The target was a proteinase inhibitor I42 chagasin domain-containing protein from Listeria.

Target sequence: MSSKTVNNISVNPIKDNFFLQTDQGVTISFSNREKFNIDPKLRVEKYNSNTKKWVPVKGLIDDESGLIAGGNEKTTYYFKYWFSGIGTYRIYFEFWNSSTRKKASSLTTSTFFIK

Starting binder: MLELVRAMIATVKQILRGFVAGNKINQSRVDSSTDGKEIAENRSMIDKALDIMIPLMAIKEELQAKEEELEAQQ

Predicted starting complex, target first:
Amino acid sequence: MSSKTVNNISVNPIKDNFFLQTDQGVTISFSNREKFNIDPKLRVEKYNSNTKKWVPVKGLIDDESGLIAGGNEKTTYYFKYWFSGIGTYRIYFEFWNSSTRKKASSLTTSTFFIK
Amino acid sequence: MLELVRAMIATVKQILRGFVAGNKINQSRVDSSTDGKEIAENRSMIDKALDIMIPLMAIKEELQAKEEELEAQQ
Repeated sequence: MSSKTVNNISVNPIKDNFFLQTDQGVTISFSNREKFNIDPKLRVEKYNSNTKKWVPVKGLIDDESGLIAGGNEKTTYYFKYWFSGIGTYRIYFEFWNSSTRKKASSLTTSTFFIK
Repeated sequence: MLELVRAMIATVKQILRGFVAGNKINQSRVDSSTDGKEIAENRSMIDKALDIMIPLMAIKEELQAKEEELEAQQ
């Protein structure tokens, strides 16, 4: 099982460093090994090195995308909407079952950087 | 209304994916060429598409919250 897997759903940023000049956003690779479609919700959190706390950039938001049962997807979370500039980030995801409309699982990504 | 806003967001997201994919291909080339101009034009189009998507996302969040509030008032 992958190190970022919970309940058959894996989540990985495609790299550790994303660059404002050359990238358009943070690209996350998903694998949905469940037998149902998933609607992701996410809260982007930025690390404040002064307070040593993770601070939400926005509240928990439905990203308006779906992860097809048994499928693999890549989603780009554009800097202009989802993030607040250069910094250290992680993303808290909730994975909701599209059919039952119940939360199936949640996980937080590894730390990544916008430079 | 919520369904319409969601369809509009999905359309803008498809457009964004197209321009982003185009730029990944172009960025594997020398920036001093015609590809450099196309990269800049695509980035401008990405920015314009995001300017459309951002208010749509805000409207979607407001409508979704309203719908959930009404459902809770049973």

All structures and binding outcomes here were computed, and only experiments could confirm them.

## Round 1: L16S

The starting binder served as the reference, the best design so far, when L16S replaced a helix 1 leucine that lay against target Tyr78. The variant scored far below it and was dropped. No reliable pose emerged. The leucine probably helped hold the starting arrangement, and the small, polar serine seemed to offer nothing in its place.

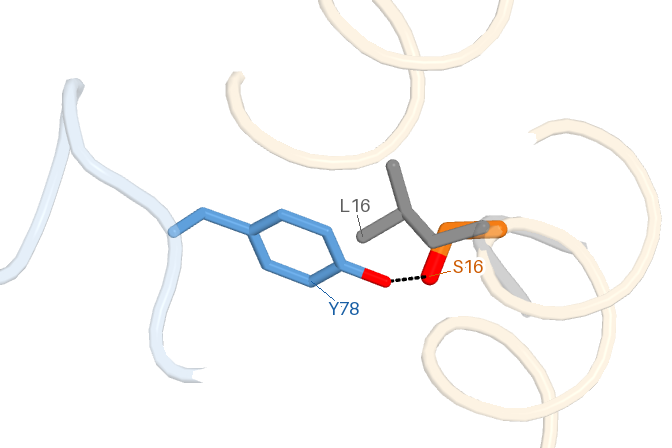
L16S beside target Tyr78, with the old side chain in gray, the new one in orange and the target residue in blue. Only one of the repeated predictions is pictured each time, with dashes for its possible hydrogen bonds; the discussion ignores those that don't recur across predictions.

## Round 2: F19Y and S28A

F19Y and S28A changed two helix 1 residues that had no lasting contact with the target. The pair ranked better and became the reference. Neither new residue engaged the target, so contacts did not explain the gain. Alanine favors a helix more than serine does, which may have helped, but the mutations were not tested separately.

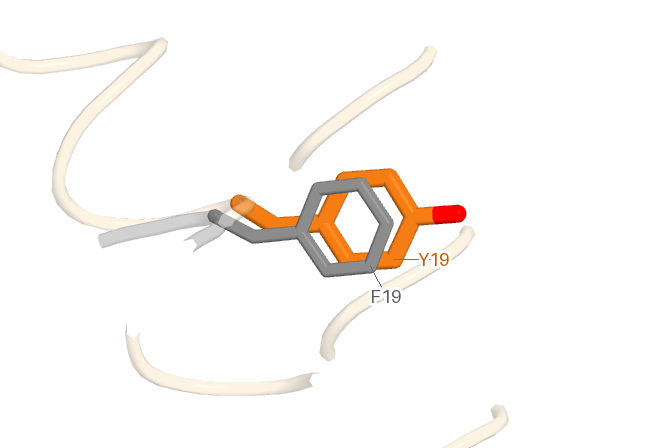
F19Y, with no target residue near enough to be drawn.

## Round 3: N23E and L50I

N23E altered a residue with no regular target partner, while L50I changed a helix 2 leucine resting on target Tyr78 and Lys80. The result was a predicted loss, and neither was kept. Binder Ile50 retained both partners and Lys13 gained packing against target Glu64. However, binder Asp47 lost its salt bridge to target Lys80, and binder Arg43 its hydrogen bond to the target Gln21 backbone. Isoleucine's branching may have nudged helix 2, though the added charge could also have mattered.

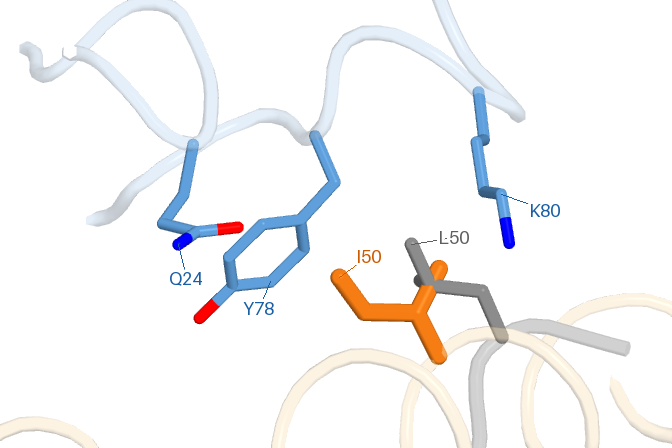
L50I among target Gln24, Tyr78 and Lys80.

## Round 4: R6N and Q64Y

R6N removed an arginine that packed against target Glu64 and formed a salt bridge with it. Q64Y enlarged binder Gln64, which only grazed target Asp62 and Glu64. This variant ranked far worse and was discarded. It could not be placed on the target with confidence; the missing charge pair, the bulky ring or both may have been responsible.

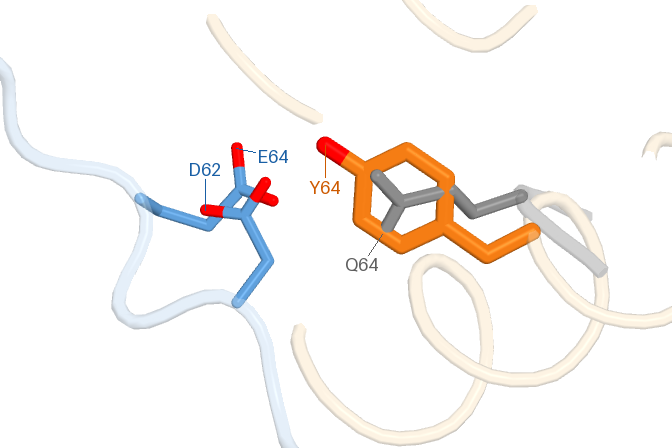
Q64Y laid onto the reference pose, near target Asp62 and Glu64.

## Round 5: Q64D

Q64D changed only that helix 2 glutamine at the fringe of target Asp62 and Glu64. It scored below the reference, so glutamine stayed. The new aspartate sat close to target Glu64, suggesting repulsion between the two negative charges.

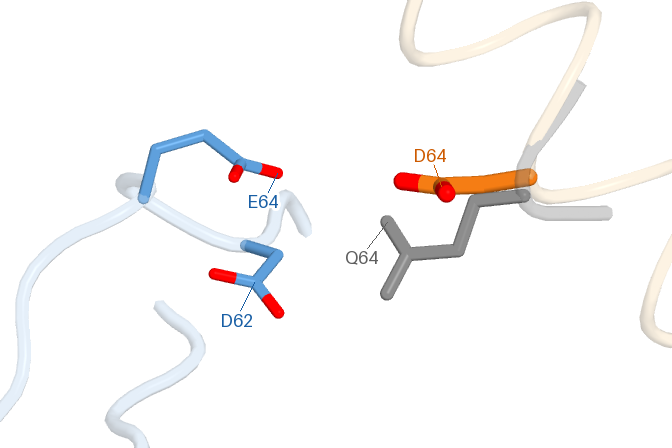
Q64D next to target Asp62 and Glu64.

## Round 6: K13H and E67Q

K13H replaced a lysine that hydrogen-bonded to the backbone of target Asp63 and Glu64, and E67Q changed a residue with no stable contact. The pair ranked worse and was set aside.

In a shifted pose, binder His13 kept the bond to Asp63 and leaned on target Ser65, while binder Arg17 reached target Glu73 and Lys74. Binder Leu16, Arg43 and Asp47 lost their respective links to target Tyr78, Gln21 and Lys80. The new contacts apparently did not make up for those given away.

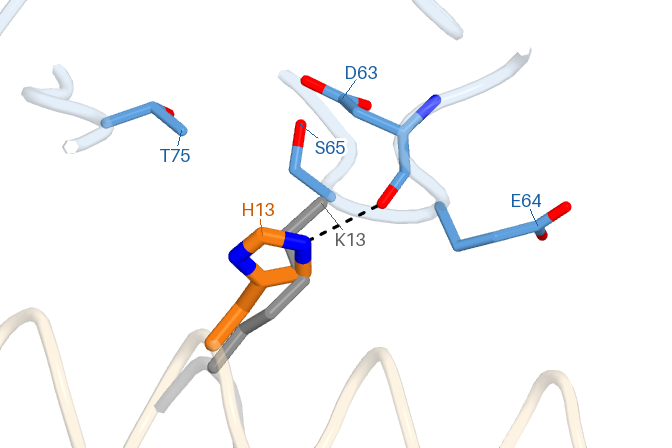
K13H with the old binder laid onto the new pose, near target Asp63, Glu64, Ser65 and Thr75.

## Round 7: K13R and E61A

K13R exchanged the same backbone-bonding lysine for arginine, and E61A shortened a helix 2 glutamate lying against target Ile61. A large predicted loss left the reference unchanged. The model found no dependable pose. Arginine's broader tip may have fitted the backbone site poorly, or alanine may have been too short to reach Ile61.

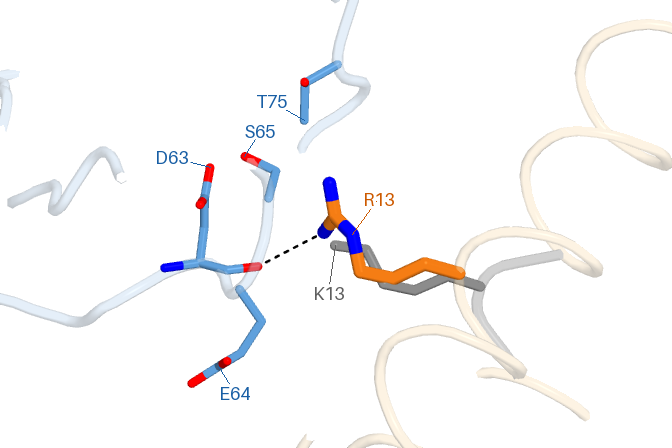
K13R near target Asp63, Glu64, Ser65 and Thr75.

## Round 8: L16D and N26H

L16D put an acid in place of the leucine touching target Tyr78, while N26H changed a residue without a consistent partner. The variant scored far above the reference and replaced it.

The binder shifted on the target. Its Lys13 now formed salt bridges with target Asp62 and Glu64, while its Arg6 and Ile9 let go of Glu64. Binder His26 made no lasting contact, and Asp16 lay against target Glu64 despite their like charges. The gain probably came from the rearranged interface, though neither mutation could be credited alone.

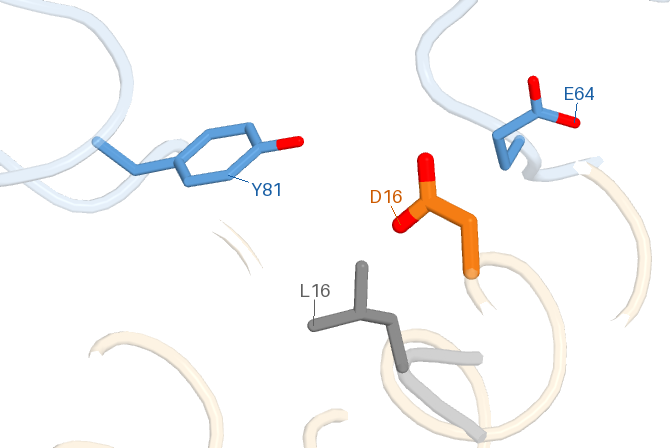
L16D with the old binder laid onto the new pose, near target Glu64 and Tyr81.

## Round 9: K24R and Q27E

K24R and Q27E changed neighboring turns of helix 1. In the new reference, binder Lys24 hydrogen-bonded to target Ser65 and Thr75 and paired with Glu73. Binder Gln27 rested on target Thr76 and Tyr78, hydrogen-bonding to the latter. The double mutant ranked far worse and was dropped. Its pose was uncertain. Arginine may not have fitted lysine's polar niche, and glutamate lacks the hydrogen-bond donor of glutamine's amide.

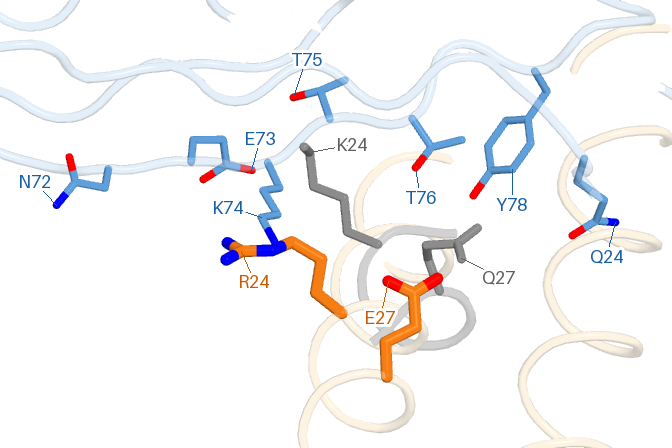
K24R and Q27E laid onto the reference pose, near target Glu73, Thr75, Thr76 and Tyr78.

## Round 10: V20K and K24N

V20K replaced a valine packed against target Glu64, and K24N shortened the lysine linking target Ser65, Glu73 and Thr75. Together they scored below the reference and were not retained.

Binder Lys20 formed a salt bridge with target Asp63 and binder Asn23 met target Tyr78, but the new Asn24 only skimmed the surface. Binder Lys13 lost its bridge to target Glu64, and binder Leu50 left target Lys80 and Tyr81. The new charge pair seemed a poor trade for these contacts.

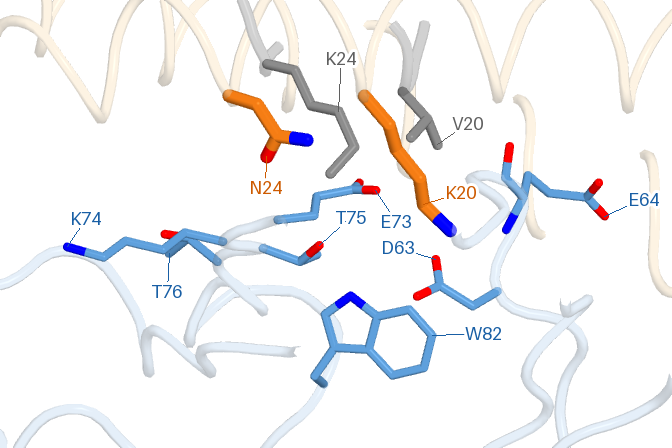
V20K and K24N near target Asp63, Glu64, Glu73 and Thr75.

## Round 11: Q64E

Q64E added a negative charge at binder Gln64, which by now had no persistent target contact. The ranking was essentially unchanged, and the reference stood. The glutamate also stayed clear of the target, which probably spared it the repulsion suspected for aspartate in the earlier pose.

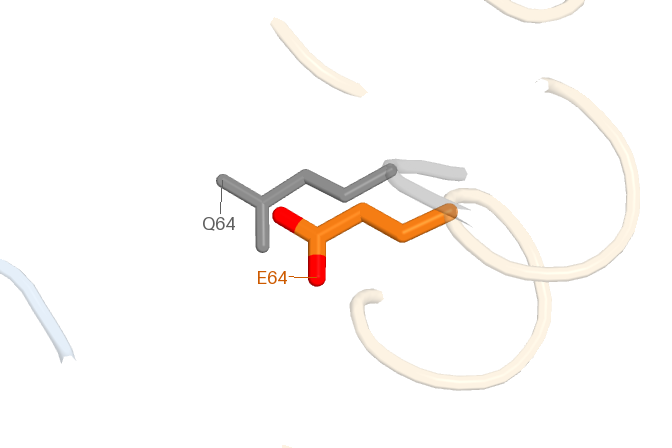
Q64E, with no target residue close enough to show.

## Round 12: R43Y and I46V

R43Y replaced a helix 2 arginine that hydrogen-bonded to the target Thr22 backbone and held target Gln24 through packing and a backbone hydrogen bond. I46V trimmed an isoleucine touching target Tyr78. The outcome was a predicted loss, and both were discarded. Binder Tyr43 and Val46 still lay against Gln24 and Tyr78, respectively, but the hydrogen bonds were gone. That was a plausible cause, although the smaller valine may have contributed.

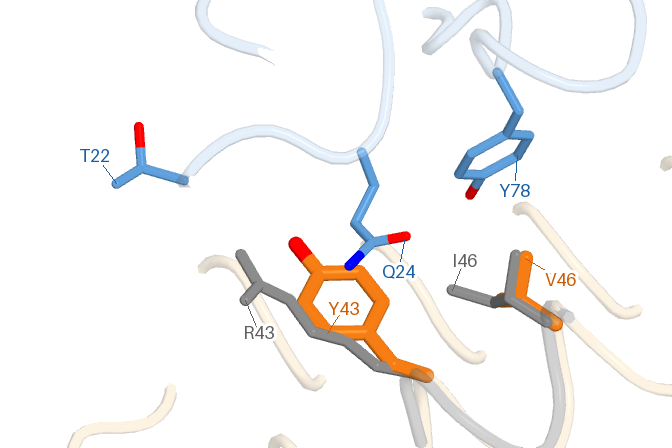
R43Y and I46V beside target Thr22, Gln24 and Tyr78.

## Round 13: I46F and M53I

I46F enlarged the isoleucine on target Tyr78, and M53I replaced a methionine resting on target Tyr81. The variant fell far below the reference and was dropped.

Binder Phe46 spread across target Gln24, Thr76 and Tyr78, and binder Ile53 also met Tyr78. Binder Gln27 switched its hydrogen bond from Tyr78 to Thr76, and binder Leu50 lost target Lys80 and Tyr81. Although binder Lys24 gained contacts with target Ser65 and Gly66, crowding around Tyr78 likely disturbed the fit.

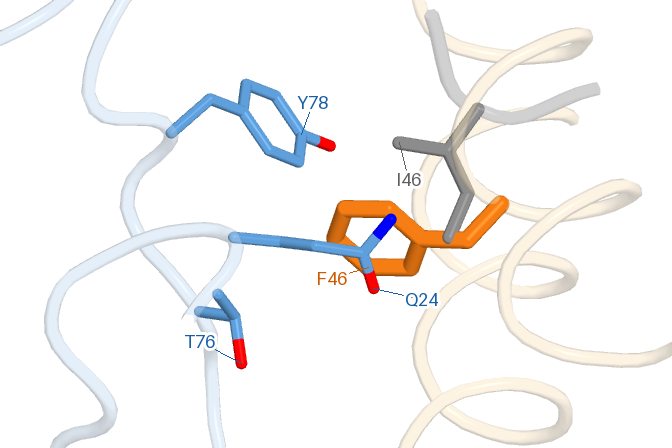
I46F against target Gln24, Thr76 and Tyr78.

## Round 14: Q27H

Q27H alone replaced the glutamine that lay on target Thr76 and Tyr78 and hydrogen-bonded to the tyrosine. It ranked far worse, so glutamine was kept. Histidine bonded to Thr76 instead. Binder Glu61 gained a hydrogen bond to target Tyr81, but binder Leu50 lost target Lys80 and Tyr81, and binder Asp51 its bridge to Lys80. The glutamine's hold on Tyr78 therefore seemed to help seat helix 2 as well.

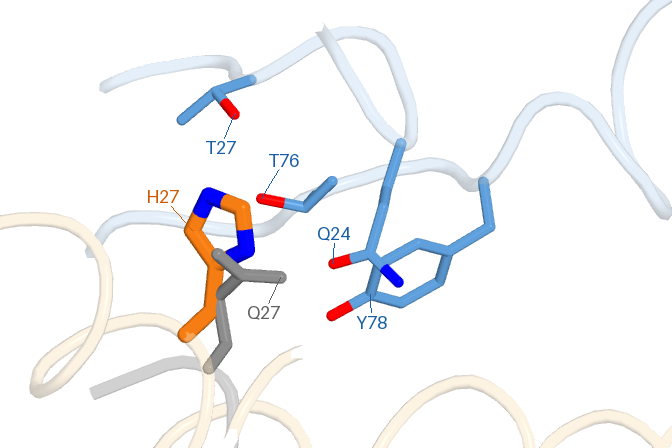
Q27H among target Gln24, Thr27, Thr76 and Tyr78.

## Round 15: K24E

K24E reversed the charge of the lysine bonded to target Ser65, Glu73 and Thr75. It brought a predicted loss and was not carried forward. The glutamate merely brushed Ser65, with neither the salt bridge nor the hydrogen bonds. A site beside an acidic residue probably suited a positively charged donor better.

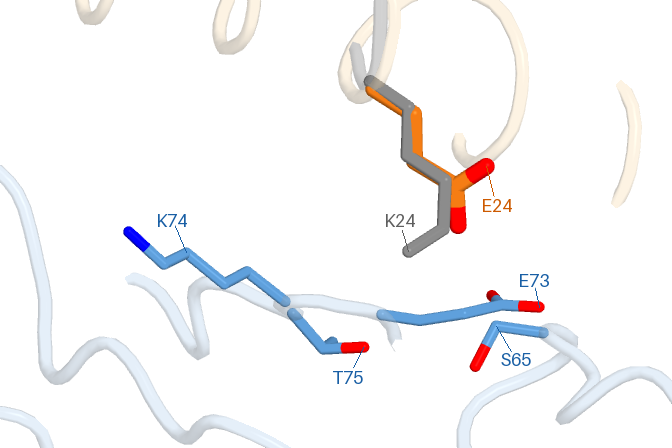
K24E near target Ser65, Glu73, Lys74 and Thr75.

## Round 16: D16A

D16A removed the binder carboxylate pressed against target Glu64. This gave a predicted gain, and the variant became the reference. Alanine kept the packing without the like charge. Binder Arg17 gained a salt bridge to target Asp39, and binder Lys60 a hydrogen bond to the target Asp62 backbone. Binder Met57 traded target Ile61 for Glu64, while binder Leu50 lost target Tyr81. Relief of repulsion was the likely benefit.

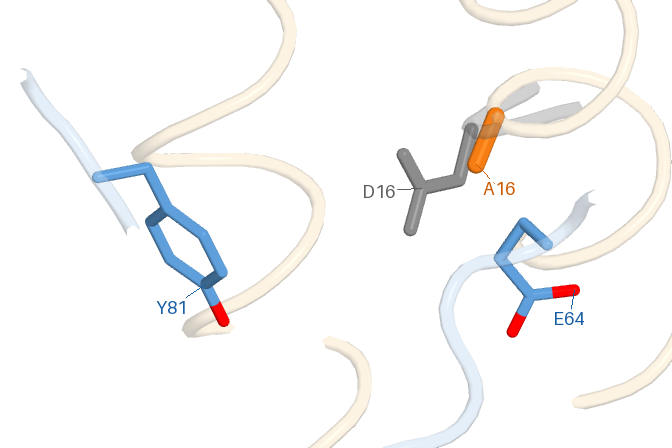
D16A beside target Glu64 and Tyr81.

## Round 17: R17F

R17F replaced the arginine that formed salt bridges with target Asp39 and Glu64 and also packed against the latter. It scored below the reference and was set aside. Phenylalanine made only glancing contact with Glu64, and an uncharged ring was probably a poor match for this acidic patch.

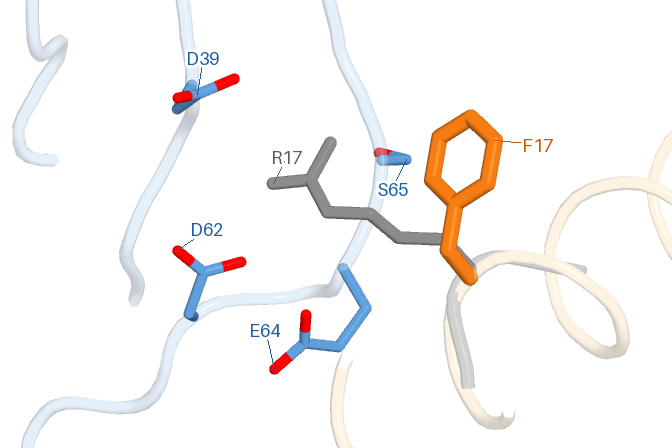
R17F near target Asp39, Asp62, Glu64 and Ser65.

## Round 18: L50V and K60E

L50V shortened the leucine on target Tyr78 and Lys80. K60E reversed the charge of a lysine that bonded to the target Asp62 backbone and paired with target Glu64. The variant ranked far worse, and the reference held. With no trustworthy pose, the cause stayed open: poorer packing, repulsion from the acidic loop or both.

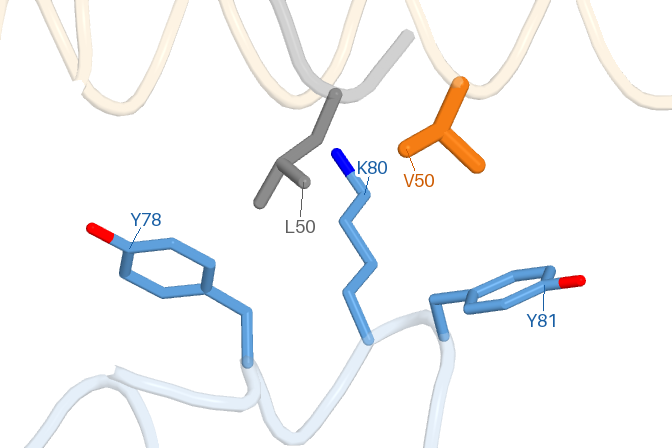
L50V laid onto the reference pose, near target Tyr78, Lys80 and Tyr81.

## The final design and what the predictions favored

The best design came from round 16. It carried L16A, F19Y, N26H and S28A, ranked far better than the start and had a confidently predicted interface.

Final binder: MLELVRAMIATVKQIARGYVAGNKIHQARVDSSTDGKEIAENRSMIDKALDIMIPLMAIKEELQAKEEELEAQQ

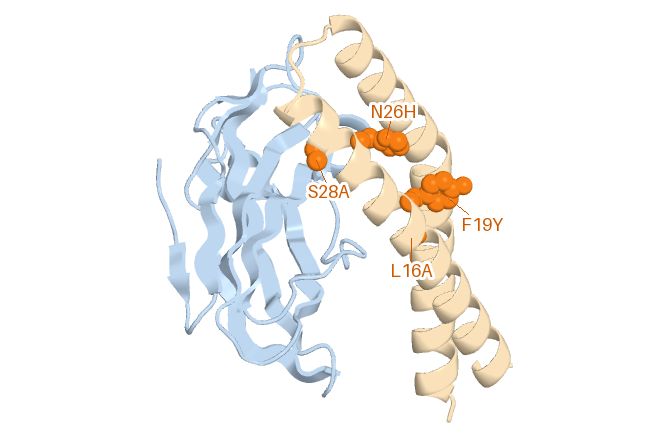
The final complex, with the target in pale blue, the binder in pale orange and side chains that differ from the start as orange spheres.

The predictions favored positive side chains around the target's acidic loop. Binder Lys13, Arg17 and Lys60 all paired with target Glu64, with further links to target Asp62 or Asp39. Beside them, binder Ala16, Val20 and Met57 supplied uncharged packing, and alanine was preferred to aspartate at position 16. Farther along helix 1, the favored residues were Lys24, reaching target Ser65 and Glu73, and Gln27, whose amide bonded to target Tyr78.

On helix 2, the modelled interface used aliphatic Ile46, Leu50 and Ile54 to cover target Tyr78, Lys80 and Tyr81. Acidic binder Asp47 and Asp51 paired with Lys80. At either end, binder Arg43 held target Thr22 and Gln24, and binder Glu61 met target Ile61 and Tyr81.

The predictions argued against placing acids beside target Glu64 or Glu73, removing the positive charge at binder positions 17 or 24, and putting histidine at 27. Variants that reshaped binder positions 13, 43, 46 or 50 also ranked worse, even with conservative substitutions, though each carried a second mutation that may have shared the cost.